A helix-borne tryptophan, set beside a run of acidic residues, marks the binding site on the target, the specificity determinant of a type I restriction-modification system from Streptococcus suis. The binder is a 126-residue nanobody, numbered sequentially rather than by an antibody scheme. All structures and effects on binding come from computation, not experiment.

Target sequence: MMPKEVKKYKLLEVCELVAGAQATKSETGIFPIYGAGVNPTGMSDSSNCPAGSIRLTRKGTVGNVYLHVEPFWAEDACFIVEPKEVIDKMYLFHWLLMKQKELAACAEGTIMPGLSLHRLSHLEIEVPDMEYQKQAVALLEEILDRSEWFIQSIPVEIDLLQRKTQGYLEDYINKLKNTHNLGG

Starting nanobody: QVQLVESGGGLVQPGGSLRLSCAASGSINEFSVTGWYRQAPGKQRELVAHINVNGAARYADSVKGRFTISRDNAKNTVYLQMNSLKPEDTAVYYCNEGVRQYGGNGFWFSEKYNSWGQGTQVTVSS

A model of the two together, with the target as the first chain:
Amino acid sequence: MMPKEVKKYKLLEVCELVAGAQATKSETGIFPIYGAGVNPTGMSDSSNCPAGSIRLTRKGTVGNVYLHVEPFWAEDACFIVEPKEVIDKMYLFHWLLMKQKELAACAEGTIMPGLSLHRLSHLEIEVPDMEYQKQAVALLEEILDRSEWFIQSIPVEIDLLQRKTQGYLEDYINKLKNTHNLGG
Amino acid sequence: QVQLVESGGGLVQPGGSLRLSCAASGSINEFSVTGWYRQAPGKQRELVAHINVNGAARYADSVKGRFTISRDNAKNTVYLQMNSLKPEDTAVYYCNEGVRQYGGNGFWFSEKYNSWGQGTQVTVSS
């Protein structure tokens, strides 16, 4: 698998970072509200991000990258990463995921760290032709699929851990599944 | 939350065929991974096949060449075509939907395991 051409870009040349907005919580809302954490902070009656949006944490915990599978409301504590035409969304997502350490290093401040756009402007990304980007994503997703198959083929361990119903055990299962991933 | 309904089970003779359906109601998106599992009396539940929304499929060795998993994204339905059925294929068949979430400190989040159907009985006997 060989790319036809590879160009080097500044990261901010291939995507836009769109800040989230303050949410209004609702007891009857169906859209999760996300800030800087992995878990939602509440529910909203509306969403400002469709399924497939990439969330980058910008305040507090800086540099974590999430791909969302359902519509949600993004709070001010995060950016939404919007790819430009030159880059495939999933190619960009996997690149960002592998670069979370470098993204976290773009934080400024000691008491309430914030993601520095100035520091981000120095990050560079190599972008091959679109056909290669899609092939690379497909290969990576196949590897992840194989990893999930093996994890899902351990029925005794999964059943035992689910019966305990404690969030601590679900977190342990997630850590085991994550150690089989290629990214990060 | 996704609700899953299995159908298509029944009684067949060895060498026969059945097609199972797993119809989903609720949100299924580009990150869904749907699996068929089976459980025979006195045995542990085992994974038979799974498929992602892009059509990439994997099979247990015991069913390769005989079973085909497929999906119709417009109907949110996953099928398991079972050919050349054997008595050892007798089991309750369950579908399960996982939804991948990606992110965090370089970790991949695998499916959220809480969406199962009620099962459909497949019996292969002469």

In the starting model, binder residues L47, H50, R58 and A60 surround that tryptophan, target W149. From CDR3, R100 pairs with target E141, D145 and E148, while Y102 lies against target L67, F93 and H94. Mutations always refer to the binder. Each variant is built on and compared with the reference, the best design up to that point.

The predicted interaction between the target and the E111A variant is essentially unaffected. The CDR3 glutamate has no persistent contact, whereas the alanine backbone hydrogen-bonds to target E148 in a shifted pose. Binder R58 loses its bond to the target E142 backbone, so gains and losses may cancel. The mutation is not kept.

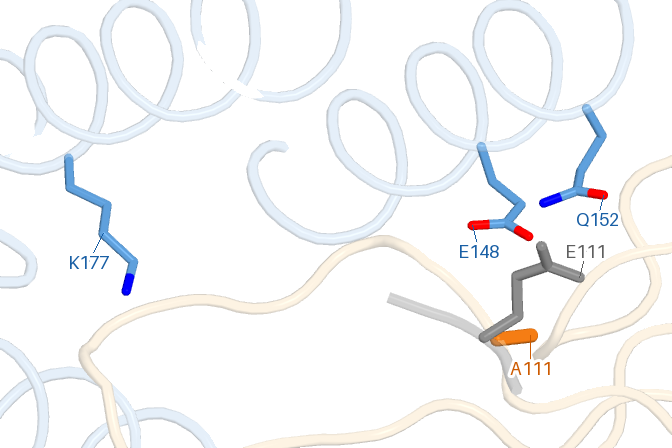
E111A near target E148, Q152 and K177, with the old side chain gray, the new one orange and target residues blue. Only one of the repeated predictions is pictured each time, with dashes for its possible hydrogen bonds; the text counts only contacts that most of the models share.

Against the target, Y113F is predicted to perform worse than the reference. Removing this CDR3 hydroxyl leaves the binder without a reliable placement. Because Y113 has no stable partner in the starting model, the contacts do not explain the loss.

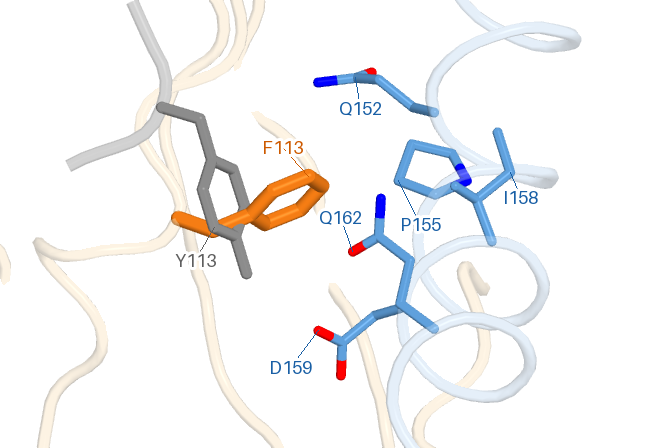
Y113F with target Q152, P155, I158, D159 and Q162.

R58N+Y102V+G104F brings a large loss in predicted affinity, and the complex cannot be modelled with confidence. In the reference, R58 in CDR2 rests on target R146 and W149, and the backbones of binder Y102 and G104 bond to target L67 and V65, respectively. Shrinking two well-packed side chains and enlarging a glycine could each be harmful.

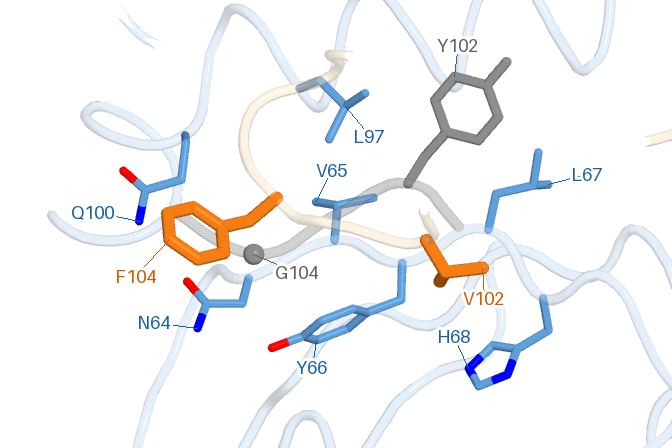
Y102V and G104F with target N64 to H68, L97 and Q100.

Introducing V33I+G98R+F107P increases predicted affinity, and this variant becomes the reference. In CDR1, V33 only grazes target E148, but I33 sits against target D145. In CDR3, R98 gains a hydrogen bond and packing with target Q152 where glycine had no lasting contact, and position 107 stays unengaged. The pose also shifts, letting binder N52 bond to target D145. No single mutation can take the credit.

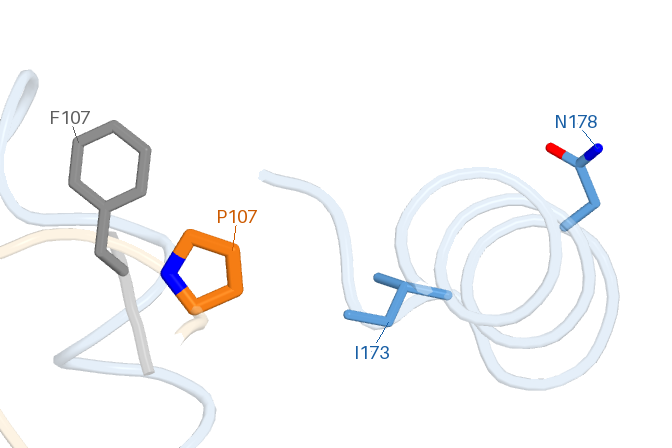
F107P with target I173 and N178.

When R100W is modelled, the complex is strongly destabilized. The arginine forms salt bridges with target E141, D145 and E148, while the tryptophan variant finds no dependable pose. A bulky neutral ring probably cannot replace a positive charge among these carboxylates.

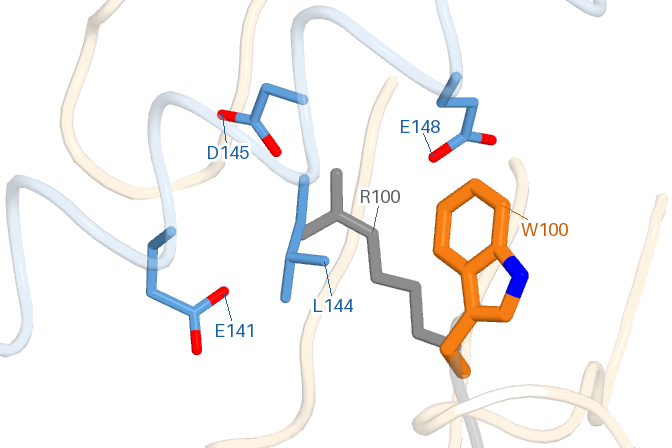
R100W laid onto the earlier pose, with target E141, L144, D145 and E148.

The predicted interaction suffers with N29Y+I33Y+R58K. In CDR1, Y29 exchanges a hydrogen bond to the target V69 backbone for contact with target E70, and Y33 adds a bond to target D145. K58 still touches target R146 and W149 but lacks the arginine's salt bridges to target E142 and D145. The lost polar contacts may outweigh the new ones.

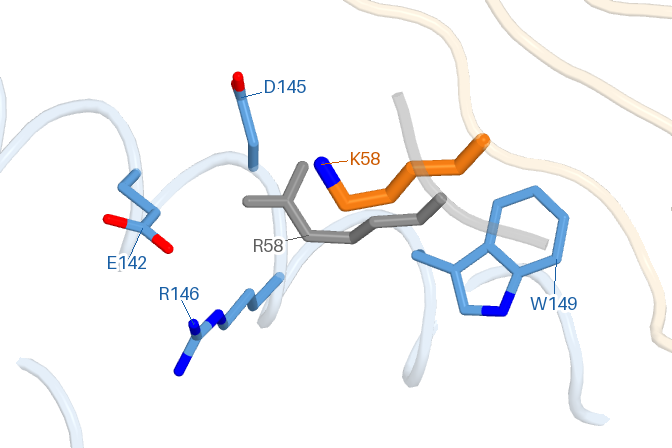
R58K with target E142, D145, R146 and W149.

G106S is predicted to perform on par with the reference and is not adopted. Unlike the glycine, this CDR3 serine brushes target L97, Q100 and Q166, but binder R100 gives up its bridge to target E141, apparently leaving no net benefit.

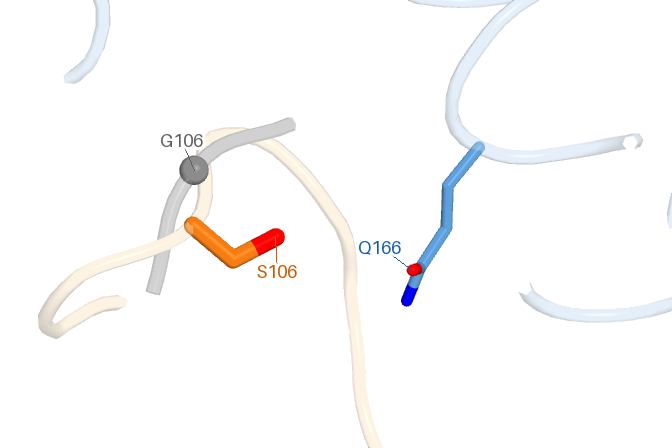
G106S with target Q166.

With R100Y+Y102I+Y113V, predicted affinity falls sharply and no trustworthy pose emerges. The variant removes the charge facing the acidic helix, the ring lying on target L67 and F93, and a tyrosine that now hydrogen-bonds to target E70. Their separate costs are unresolved.

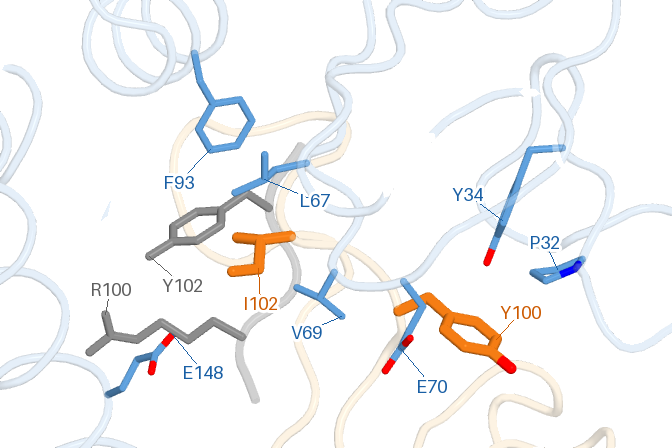
Y102I and R100Y with target residues including L67, V69, F93 and E148.

Introducing W108Y into CDR3 raises predicted affinity, and the mutation is carried forward. The tryptophan leans on target Q166 and L169, yet the tyrosine has no consistent partner. Elsewhere, binder Q101 and Y113 gain contact with target V69, P107 replaces F109 against target L144, and G104 loses its backbone bond to target V65. The benefit may therefore be indirect, arising from how the loop settles.

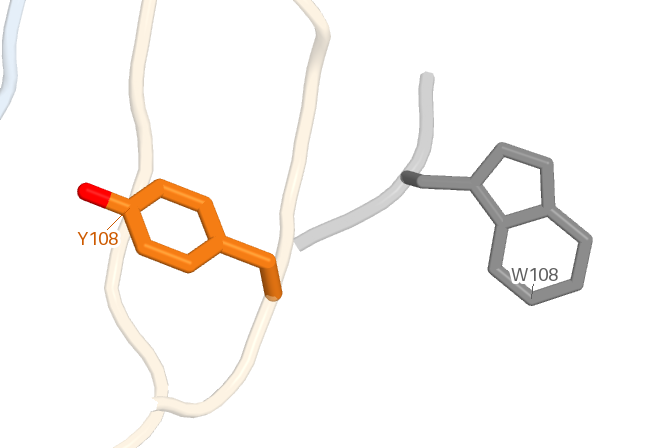
W108Y with the old binder laid onto the new pose and no target residue near enough to draw.

R98D greatly destabilizes the modelled complex. In the reference, R98 forms a salt bridge with target E148 and a hydrogen bond with target Q152. Aspartate keeps neither, and binder R100 also loses a bond to the target L144 backbone. A short, negative side chain is probably ill suited to this acidic surface.

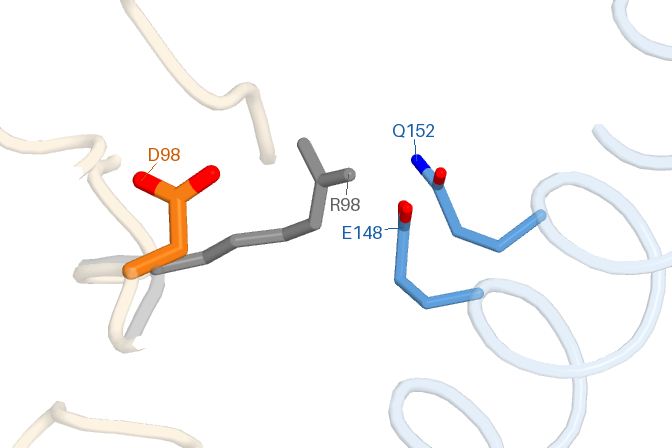
R98D with target E148 and Q152.

The computed interaction weakens with N29S+N52R+Q101N. S29 only skims target V69, whose backbone the asparagine bonds to, while N101 preserves the glutamine's packing on that valine. In CDR2, R52 turns a hydrogen bond with target D145 into a salt bridge, but binder R100 loses its bond to target L144. An extra charge pair is evidently not enough in this combination.

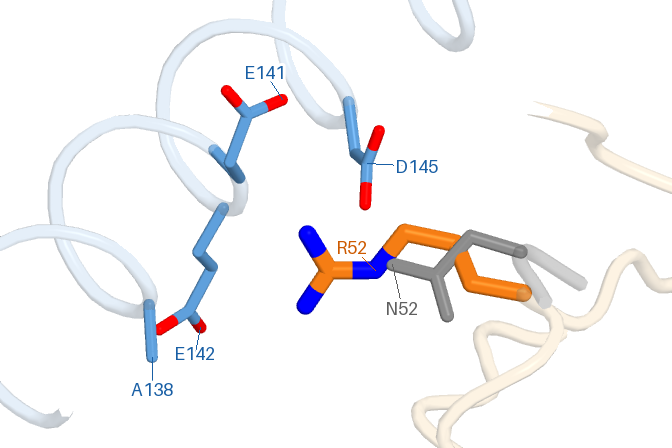
N52R with target A138, E141, E142 and D145.

G104P is predicted to outperform the reference and replaces it. The proline retains the glycine's backbone hydrogen bond to target Q100 and adds packing against target N64 and Y66. Its ring plausibly fills space at this strand and may also stiffen CDR3.

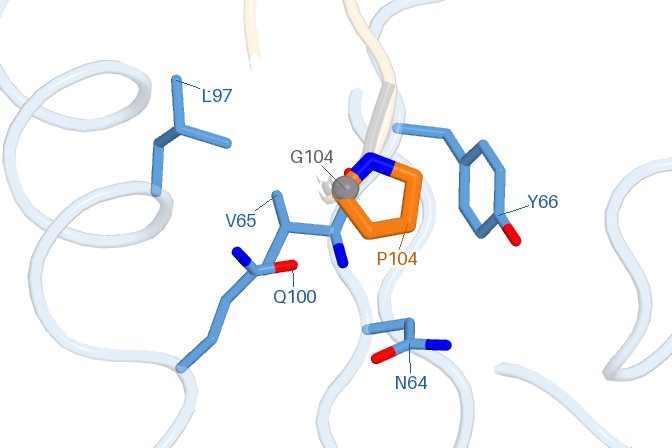
G104P with target N64, V65, Y66, L97 and Q100.

Y59V gives about the same predicted affinity, so the reference stands. Tyrosine and valine alike make only marginal contact with target W149, suggesting that this CDR2 side chain contributes little.

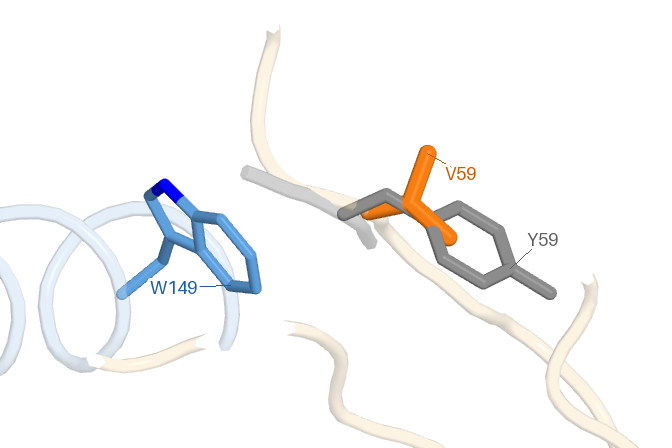
Y59V with target W149.

Introducing P104R lowers predicted affinity. The arginine makes only glancing contact with target N64 and Q100 in place of the proline's packing and hydrogen bond, and binder Y102 loses its backbone pairing with target L67. This fits a preference for a compact, constrained residue here.

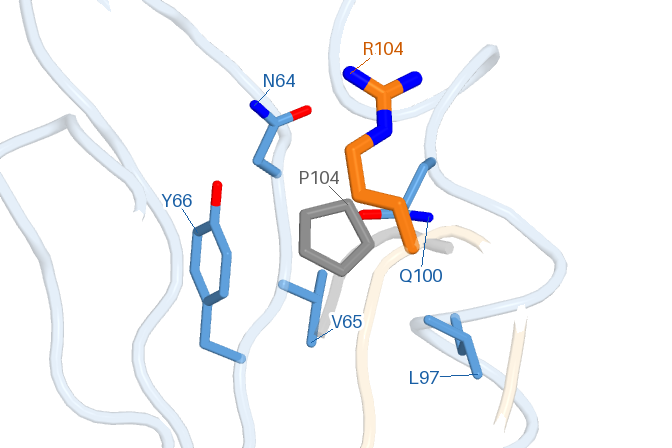
P104R with target N64, V65, Y66, L97 and Q100.

When Q101W is modelled, the complex is destabilized. The CDR3 tryptophan extends the glutamine's contact with target V69 to target H68, and binder K112 gains a salt bridge with target E70. Binder R100 loses its bond to the target L144 backbone, which may contribute, though the contacts give no clear explanation.

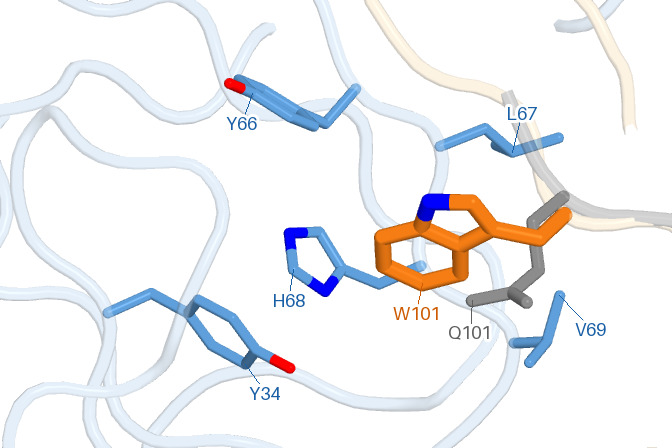
Q101W with target Y34 and Y66 to V69.

The predicted interaction suffers severely with R58V+Y102K+G103W, and the binder's placement becomes uncertain. Valine cannot reproduce the salt bridge from R58 to target E142, and lysine puts a charge where Y102 meets target L67, M90, F93, H94 and L144. Tryptophan may also crowd target V65, Y66 and L97, which G103 lightly touches. Any of these could be responsible.

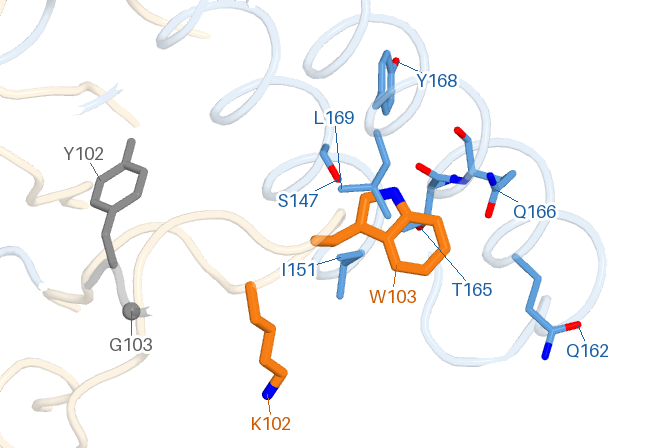
Y102K and G103W laid onto the earlier pose, with target residues including S147, I151, Q166 and L169.

E30D+R58Y+Y113K is predicted to perform far worse than the reference. In CDR1, the shorter D30 loses the salt bridge to target K89. Y58 preserves packing on target D145, R146 and W149 but not the polar bonds to target E142. K113 forms a salt bridge with target E70 at the cost of the tyrosine's packing on target V69 and E70, and binder R100 again loses its backbone partner. The penalty cannot be assigned to one mutation.

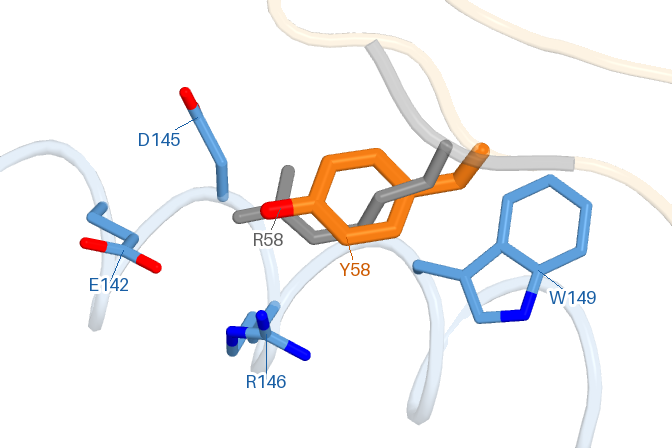
R58Y with target E142, D145, R146 and W149.

The best design overall carries V33I+G98R+G104P+F107P+W108Y. Its interface is confidently modelled, and its predicted binding is far better than that of the start.

Final nanobody: QVQLVESGGGLVQPGGSLRLSCAASGSINEFSITGWYRQAPGKQRELVAHINVNGAARYADSVKGRFTISRDNAKNTVYLQMNSLKPEDTAVYYCNERVRQYGPNGPYFSEKYNSWGQGTQVTVSS

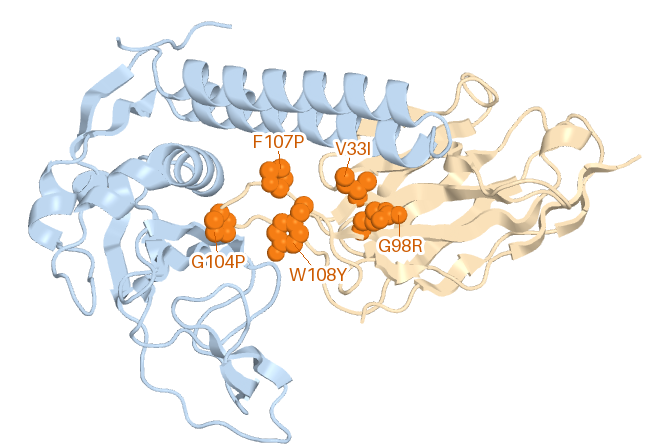
The final complex, with the target pale blue, the binder pale orange and side chains that differ from the start as orange spheres.

For this target, the predictions favor arginines along the acidic helix: binder R98 at target E148 and Q152, R100 at target D145, and R58 at target E142 and W149. Single mutations support the first two, while the case for R58 rests on combined ones. Binder L47, H50 and A60 complete the enclosure of target W149, although they are never varied.

Along the target's strands and neighboring loop, the models favor a compact proline at binder position 104 and tyrosine at 113. Combined mutations also point to keeping the binder's aromatic Y102 in its largely hydrophobic patch, N29 as a hydrogen-bond partner for target V69, and E30 within reach of target K89. At binder position 108, tyrosine is preferred to tryptophan despite making no regular contact. The predictions argue against an acid at binder position 98, tryptophan at 100 or 101, and arginine in place of proline at 104, and they suggest caution whenever a new contact costs an existing hydrogen bond or salt bridge.